# Editing a minibinder against a clostridial polyketide cyclase

The target is a polyketide cyclase from Clostridia, or possibly one domain of it.

Target sequence: MTPKQYFRQMHSLLISLDFVEDFQIREVSATEDFGYQRLRLNLVGGNMVEMFEYVVREHGRLSTLNYSFHLQAADGTLIKRWDNAPHYPWLKNFPHHLHDGMRNQVLPSVAMTGRKFLKELKRIHGR

Starting minibinder sequence: MELTEEEQRRLERLAREGAEFFRAMGYDASEVIAEVRRLILSGAEIEFRPYVPPADREPDPDDLEDERLAAGIEVIIRKR

Predicted complex (target, then binder):
Amino acid sequence: MTPKQYFRQMHSLLISLDFVEDFQIREVSATEDFGYQRLRLNLVGGNMVEMFEYVVREHGRLSTLNYSFHLQAADGTLIKRWDNAPHYPWLKNFPHHLHDGMRNQVLPSVAMTGRKFLKELKRIHGR
Amino acid sequence: MELTEEEQRRLERLAREGAEFFRAMGYDASEVIAEVRRLILSGAEIEFRPYVPPADREPDPDDLEDERLAAGIEVIIRKR
């Protein structure tokens, strides 16, 4: 799978998800071997999402190298953000971490991808 | 599935308006036509508009406020 194919599949998924009212593709670049995109989603109920994902392709395998997946309330209050910026070397699974906005904490996280994040959004907002 | 005459004109307009976006995605001409056709048939409303990044700052892909990585155009897709 190429970066272009991955991003196109994600856009198609977003169109199909009933809890997504609209989305914006604000940044995108794709070559055969790497690409990135930045998305903004407005969800039914007023929550807002920003997604950034940098993917690389090696030997036909696509992987996520850098990401930030941000969920907030309509008033801008952080609910959750998953990212892998290397700021918390003492956490398990460094550099992956979760900002929990309700508890104002940074927690260990598994590695995330755009697909895993959308699955989590569906769990939280889906019908 | 065949487009109506009006849908064909909309396809041509969207392909033209989205040229910078499709270039940034690495699309060739046939891929642009196929993608715009798919979007039209999905029933979503599609808008391309200029996107201007904020003034010069060091780019940080982990900073949600750093928009300097922009492609110069954004796509808005609204579901019915």
């Amino acid at each position: 799978m190429t970066p272009k194919q991955y991003f196109r599949q994600m856009h198609s998924l977003l169109i199909s998800l009933d809890f997504v009212e609209d989305f914006q593709i604000r940044e995108v670049s794709a070559t055969e071997d790497f690409g990135y995109q930045r998305l903004r989603l407005n969800l039914v109920g007023g929550n807002m999402v920003e997604m950034f994902e940098y993917v690389v392709r090696e030997h036909g395998r696509l992987s996520t190298l850098n990401y930030s997946f941000h969920l907030q309330a309509a008033d801008g209050t952080l609910i959750k953000r998953w990212d892998n910026a290397p700021h918390y070397p003492w956490l398990k699974n460094f550099p992956h971490h979760l900002h929990d906005g309700m508890r104002n904490q940074v927690l260990p996280s598994v590695a995330m991808t755009g697909r895993k994040f959308l699955k989590e959004l569906k769990r939280i907002h889906g019908r | 599935m065949e487009l109506t005459e009006e849908e064909q004109r909309r396809l041509e307009r969207l392909a033209r308006e989205g040229a910078e976006f499709f270039r940034a995605m690495g699309y060739d001409a046939s891929e642009v036509i196929a993608e715009v056709r798919r979007l039209i048939l999905s029933g979503a409303e599609i808008e391309f508009r200029p996107y201007v990044p904020p003034a010069d700052r060091e780019p940080d892909p982990d900073d949600l406020e750093d928009e300097r990585l922009a492609a110069g155009i954004e796509v808005i897709i609204r579901k019915r």

Nothing here is measured: every structure and every effect on binding is a computer prediction.

## Trial 1

Problem: Binder Phe21, in the first helix, rests against target Ile25 and Val28. Suppose someone changes Phe21 to Ile. Would that be an upgrade for binding?

Solution: No, a predicted downgrade from the starting design, which remains the best design so far. The variant cannot be placed reliably on the target. Isoleucine is also hydrophobic, but probably lacks the ring's reach across this patch.

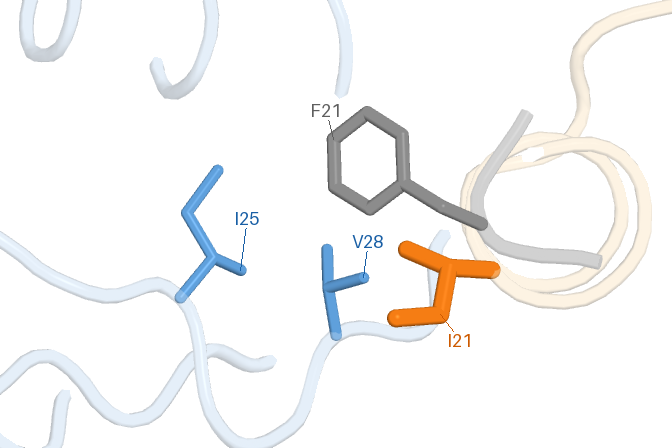
Phe21 to Ile beside target Ile25 and Val28, with the old side chain gray, the new one orange and target residues blue. These views use one predicted model apiece and draw its polar contacts as dashes; some don't hold up in repeat predictions, and the text doesn't count them.

## Trial 2

Problem: Binder Phe21 and Val75 both touch target Ile25, with which Val75 also shares a backbone hydrogen bond. Binder Ile76 lies against target Gln24. How would you categorise Phe21 to Met, Val75 to Glu and Ile76 to Phe together: affinity-enhancing, affinity-reducing or affinity-neutral?

Solution: Strongly affinity-reducing in the prediction, with no dependable binding position. A charge against hydrophobic Ile25 may be costly, though the edits cannot be judged separately.

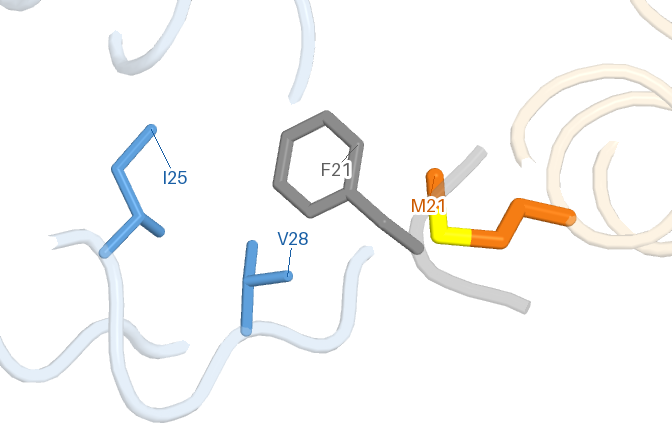
Phe21 to Met near target Ile25 and Val28, overlaid on the earlier design's pose.

## Trial 3

Problem: Binder Val32, in the second helix, has no steady contact with the target. Would you estimate that Val32 to Gln improves, impairs or maintains binding?

Solution: It likely impairs predicted binding, and the docking becomes uncertain. Target contacts do not explain this; valine may help hold the binder's own fold together.

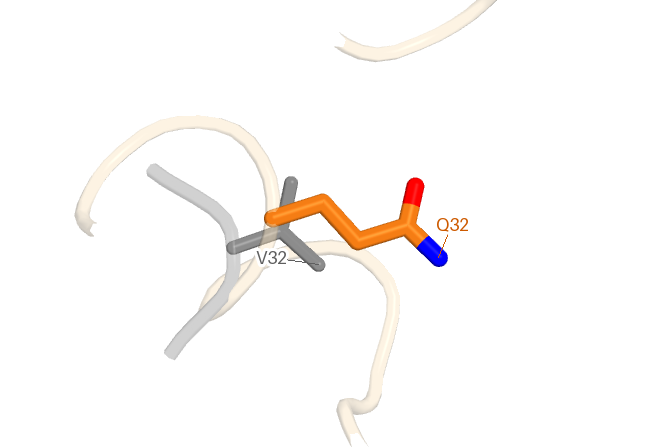
Val32 to Gln, with no target residue near enough to draw.

## Trial 4

Problem: Binder Ala24 touches target Val28 and forms a backbone hydrogen bond with target Ala30. Binder Glu31 makes a salt bridge with target Lys4. Would Ala24 to Ser with Glu31 to Gln be an upgrade?

Solution: No, a modelled downgrade, without a trustworthy pose. Glutamine gives up the charge that pairs with Lys4, and serine puts a hydroxyl beside a hydrophobic residue. Either could matter.

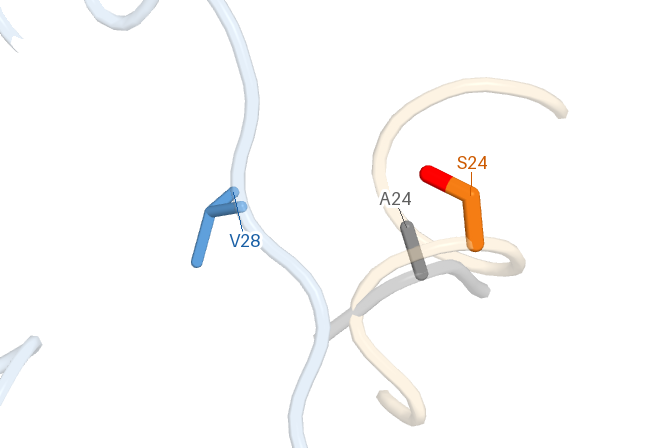
Ala24 to Ser next to target Val28.

## Trial 5

Problem: Binder Arg38 hydrogen-bonds to target Ser12 but sits near the like charge of target Arg8. Binder Leu39 grazes target Ile15, and binder Ala71 makes no lasting contact. Are Arg38 to Tyr, Leu39 to Ser and Ala71 to Ser together affinity-enhancing, reducing or neutral?

Solution: Sharply affinity-reducing, as computed, with no settled arrangement. Any relief of charge repulsion may be outweighed by losing the hydrogen bond or the leucine's hydrophobic bulk.

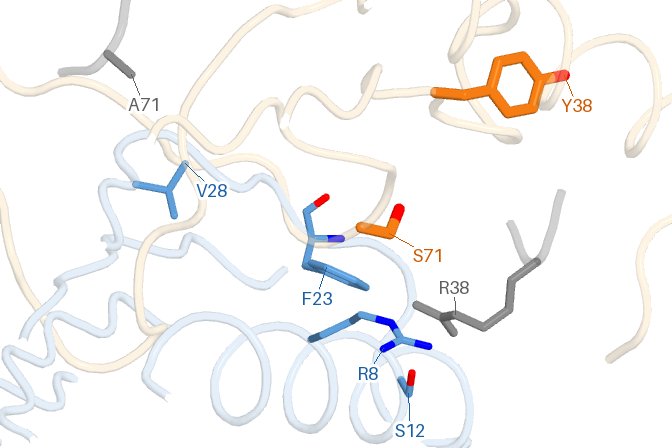
Arg38 to Tyr and Ala71 to Ser with target Arg8, Ser12, Phe23 and Val28, superimposed on the earlier pose.

## Trial 6

Problem: Binder Phe21 covers target Ile25 and Val28, while binder Arg78 lies against target Asp22. Does Phe21 to Ile with Arg78 to Gln improve, impair or maintain binding?

Solution: It likely impairs modelled binding, and the placement is unreliable. Phe21 to Ile gives a similar setback alone, so this says little about binder position 78.

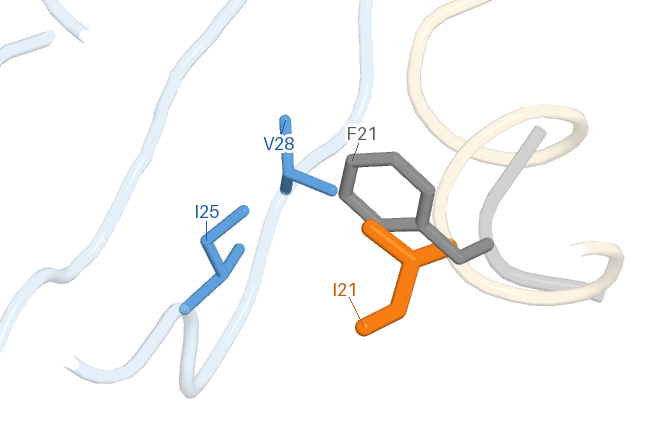
Phe21 to Ile alongside target Ile25 and Val28.

## Trial 7

Problem: The backbone of binder Gly26 hydrogen-bonds to target Lys4, and binder Glu74 forms a salt bridge with target Arg26. Binder Lys79 touches target Ile15, pairs its backbone with target Glu21, and hydrogen-bonds to the backbone of target Leu14, Ile15, Leu17 and Val20. Suppose we try Gly26 to Glu, Glu74 to Trp and Lys79 to Trp. Is that an upgrade?

Solution: No, a large predicted downgrade, and no clear pose emerges. Lysine's amino group suits the exposed carbonyls where a target helix ends, a role tryptophan is unlikely to fill. Losing the salt bridge or glycine's flexibility could also contribute.

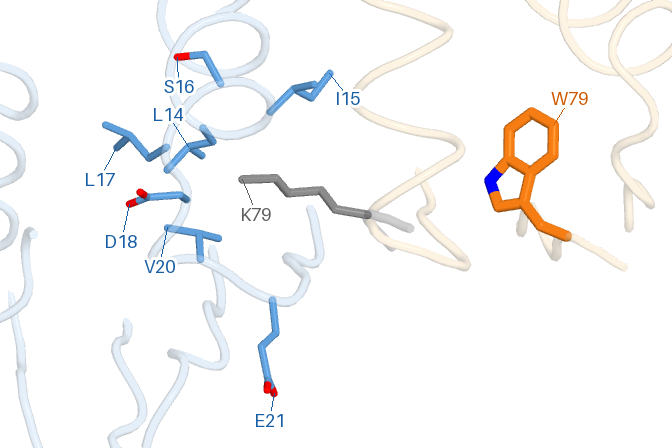
Lys79 to Trp among target residues Leu14 to Asp18, Val20 and Glu21, set onto the earlier pose.

## Trial 8

Problem: Binder Tyr27, in the loop between the helices, leans on target Lys4. Is Tyr27 to Ser affinity-enhancing, reducing or neutral?

Solution: Strongly affinity-reducing by prediction, leaving the binder's position in doubt. Serine keeps a hydroxyl but loses the ring, which probably supports the lysine's long side chain, the binder's own loop, or both.

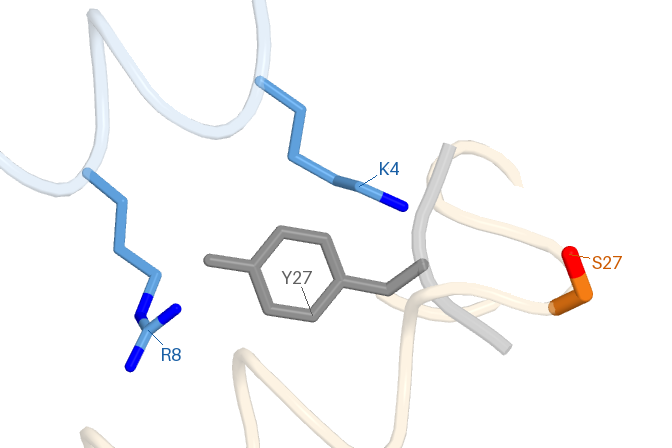
Tyr27 to Ser near target Lys4 and Arg8, overlaid on the earlier pose.

## Trial 9

Problem: Binder Ala24 meets target Val28 and Ala30, and binder Arg68 only brushes target Glu27. Will Ala24 to Pro with Arg68 to Leu improve, impair or maintain binding?

Solution: The pair likely impairs predicted binding severely, with no convincing docking. Proline lacks a backbone amide hydrogen and may distort the first helix, but this trial cannot divide the blame.

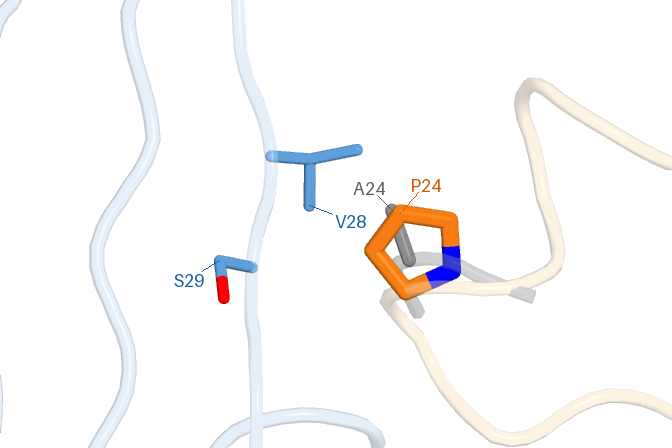
Ala24 to Pro beside target Val28 and Ser29.

## Trial 10

Problem: Binder Glu35 makes a salt bridge with target Arg8. Binder Ile77 touches target Phe23 and pairs with its backbone. Would Glu35 to Asn with Ile77 to Tyr be an upgrade?

Solution: No, a steep computed downgrade, with no firm pose. Asparagine cannot keep the salt bridge, and tyrosine may be too bulky beside the paired strands.

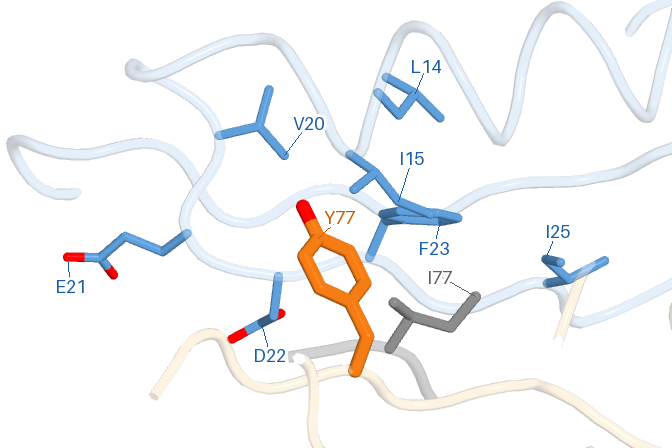
Ile77 to Tyr near target Leu14, Ile15, Val20 to Phe23 and Ile25, superimposed on the earlier pose.

## Trial 11

Problem: Binder Ala24 sits against target Val28, its backbone bonded to target Ala30. How would you categorise Ala24 to Leu: affinity-enhancing, reducing or neutral?

Solution: About affinity-neutral in the prediction, so the edit is not kept. Leu24 trades those contacts for a backbone hydrogen bond to target Lys4. Binder Gly26 and Tyr27 lose Lys4, binder Glu31 switches its salt bridge to target Arg8, and binder Leu39 settles against target Ile15. The gains and losses appear to cancel.

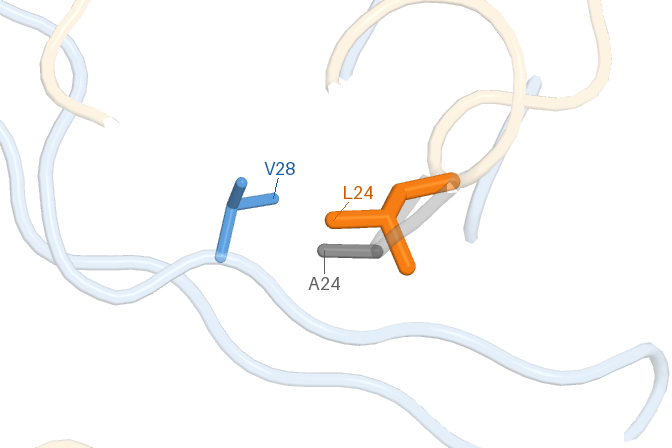
Ala24 to Leu next to target Val28.

## Trial 12

Problem: Binder Tyr51 rests on target Arg26, binder Pro61 has no regular partner, and binder Ile77 lies along target Phe23. Do Tyr51 to Phe, Pro61 to Glu and Ile77 to Arg improve, impair or maintain binding?

Solution: They likely impair modelled binding greatly, and the complex is poorly defined. A charge against hydrophobic Phe23 is a plausible cause, though it is not tested alone.

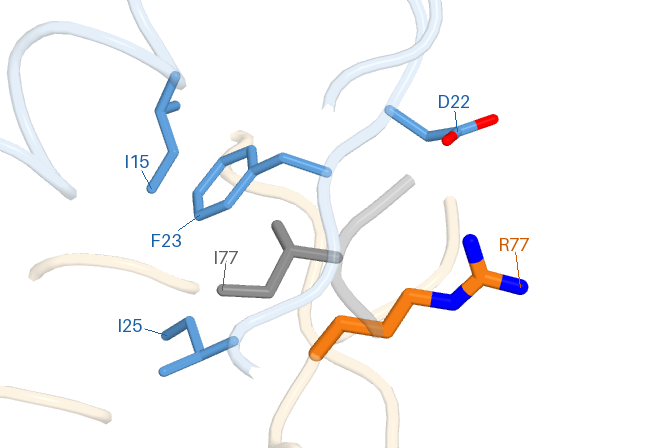
Ile77 to Arg with target Ile15, Asp22, Phe23 and Ile25, set onto the earlier pose.

## Trial 13

Problem: Binder Ser30, in the second helix, and binder Pro61 and Glu65, in the long loop, have no steady target contacts. Suppose someone makes Ser30 to Ala, Pro61 to Arg and Glu65 to Pro. Would that be an upgrade?

Solution: Yes, a large predicted upgrade, and this becomes the best design so far. The pose shifts. Pro65 meets target Tyr54, Arg61 approaches the like charge of target Arg38, and Ala30 still makes no steady contact. Binder Met25 gains target His11, while binder Tyr51 touches and hydrogen-bonds to target Glu27, which binder Leu69 leaves. Moving the proline may reshape the loop to present a nonpolar surface to the tyrosine, but no single edit can take the credit.

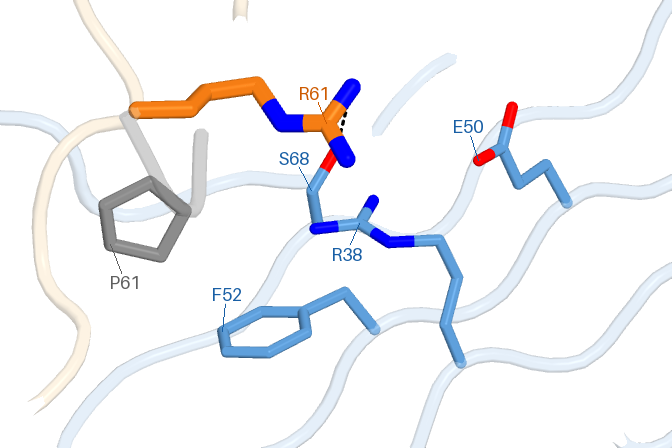
Pro61 to Arg near target Arg38, Glu50, Phe52 and Ser68.

## Trial 14

Problem: In the best design so far, binder Met25 contacts target Phe7, His11 and Val28. Binder Glu31 pairs with target Lys4, and binder Ile73 skims target Ile25 and Arg26. Are Met25 to Leu, Glu31 to Lys and Ile73 to Lys affinity-enhancing, reducing or neutral?

Solution: Heavily affinity-reducing, as modelled, with no reliable placement. Lys31 would face a like charge, and branched leucine may fit less well than flexible methionine.

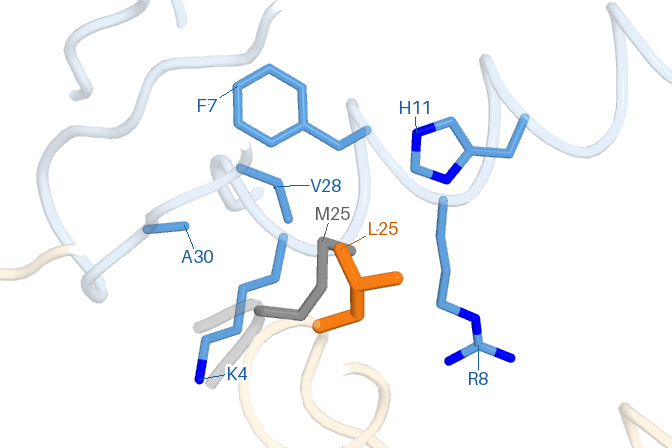
Met25 to Leu among target Lys4, Phe7, Arg8, His11, Val28 and Ala30.

## Trial 15

Problem: Binder Glu31 holds target Lys4, binder Pro65 touches target Tyr54, and binder Ile77 adjoins target Phe23. Would Glu31 to Arg, Pro65 to Glu and Ile77 to Leu improve, impair or maintain binding?

Solution: They likely impair predicted binding badly, and the pose is uncertain. The edits reverse a paired charge, undo the new proline and replace a good strand former, any of which might hurt.

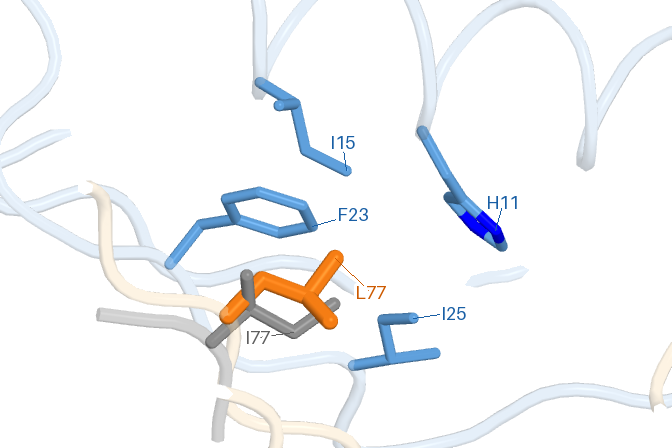
Ile77 to Leu near target His11, Ile15, Phe23 and Ile25, overlaid on the earlier pose.

## Trial 16

Problem: Binder Arg68 now lies against target Tyr36. Suppose we change only Arg68 to Leu. Is that an upgrade?

Solution: Yes, a computed upgrade, and it is carried forward. Leu68 nestles among target Ser29, Ala30, Phe34, Gly35, Tyr36 and Tyr54, an aromatic-rich pocket that probably prefers a compact hydrophobic group to a charge. Binder Glu67 gains target Phe34, and the backbone of binder Leu69 bonds to target Ser29. Binder Ala24, Met25 and Pro53 lose touch with target Val28, Phe7 and Glu27, respectively. This casts suspicion on Pro24 in trial 9, although the loop differs there.

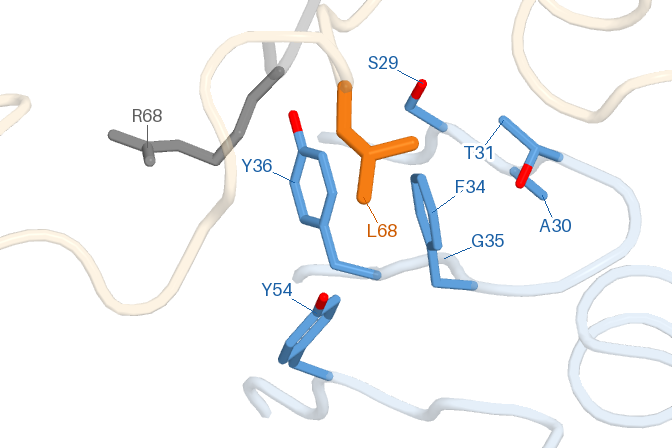
Arg68 to Leu amid target Ser29, Ala30, Thr31, Phe34, Gly35, Tyr36 and Tyr54.

## Trial 17

Problem: Binder Val75 touches target Ile25 and pairs with its backbone, while binder Arg78 rests against target Asp22. Is Val75 to Met with Arg78 to Glu affinity-enhancing, reducing or neutral?

Solution: Affinity-enhancing in the prediction, and both edits join the best design so far. The new residues keep the old contacts. Binder Ile77 also reaches target Ile25, and binder Tyr51 loses its hydrogen bond to target Glu27. Methionine may allow snugger packing, but the contacts do not explain why glutamate is accepted beside an aspartate.

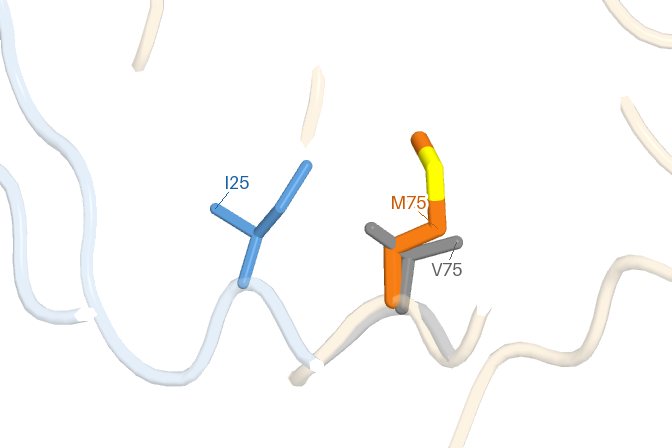
Val75 to Met against target Ile25.

## Trial 18

Problem: Binder Glu31 pairs with target Lys4, binder Pro53 lightly meets target Glu27, and binder Met75 lies on target Ile25. Do Glu31 to Arg, Pro53 to Gly and Met75 to Phe improve, impair or maintain binding?

Solution: They likely impair modelled binding severely, with no dependable pose. Charge reversal at binder position 31 again accompanies a large loss, though a looser loop or a crowded ring could share responsibility.

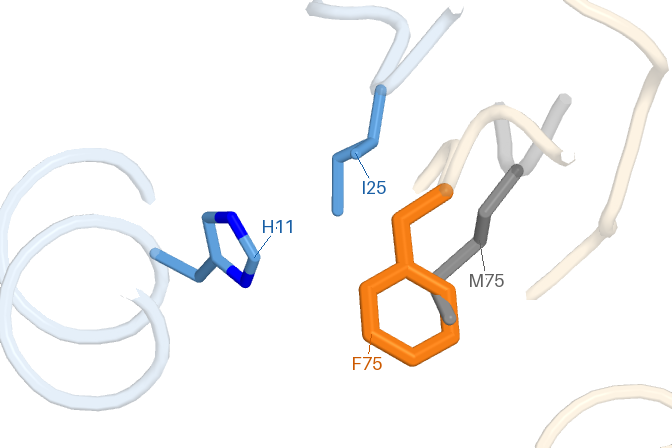
Met75 to Phe near target His11 and Ile25, superimposed on the earlier pose.

## What this target wants from a binder

The best design overall comes from trial 17. It carries Ser30 to Ala, Pro61 to Arg, Glu65 to Pro, Arg68 to Leu, Val75 to Met and Arg78 to Glu, and is predicted to bind far better than the start, with a confidently modelled interface.

Final sequence: MELTEEEQRRLERLAREGAEFFRAMGYDAAEVIAEVRRLILSGAEIEFRPYVPPADREPDRDDLPDELLAAGIEMIIEKR

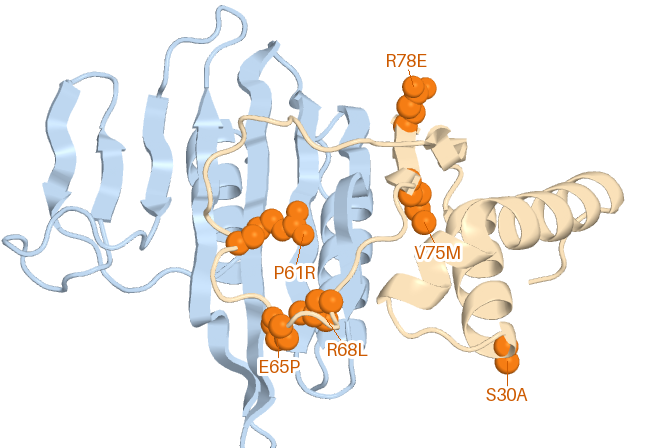
The final complex, with the target pale blue, the binder pale orange and side chains that differ from the start as orange spheres.

The predictions favor a binder strand paired with the target's backbone at Glu21, Phe23 and Ile25. Hydrophobic binder Met75 and Ile77 cover target Ile25 and Phe23, binder Glu74 pairs with target Arg26, and binder Lys79 bonds to the backbone where the target helix ends.

Single edits support an aromatic ring at binder position 21 over target Ile25 and Val28, another at 27 beside target Lys4, and leucine at 68 in the pocket of target Phe34, Tyr36 and Tyr54. Binder Leu64 and Pro65 extend that nonpolar patch, while binder Arg57 and Asp60 form salt bridges with target Glu27 and Arg38, respectively.

The predictions disfavor shrinking those rings or replacing binder Val32 with glutamine. With less certainty, because these edits come in groups, they favor keeping an acid at binder position 31 for target Lys4, and avoiding proline at 24 and charged or aromatic side chains at 75 and 77.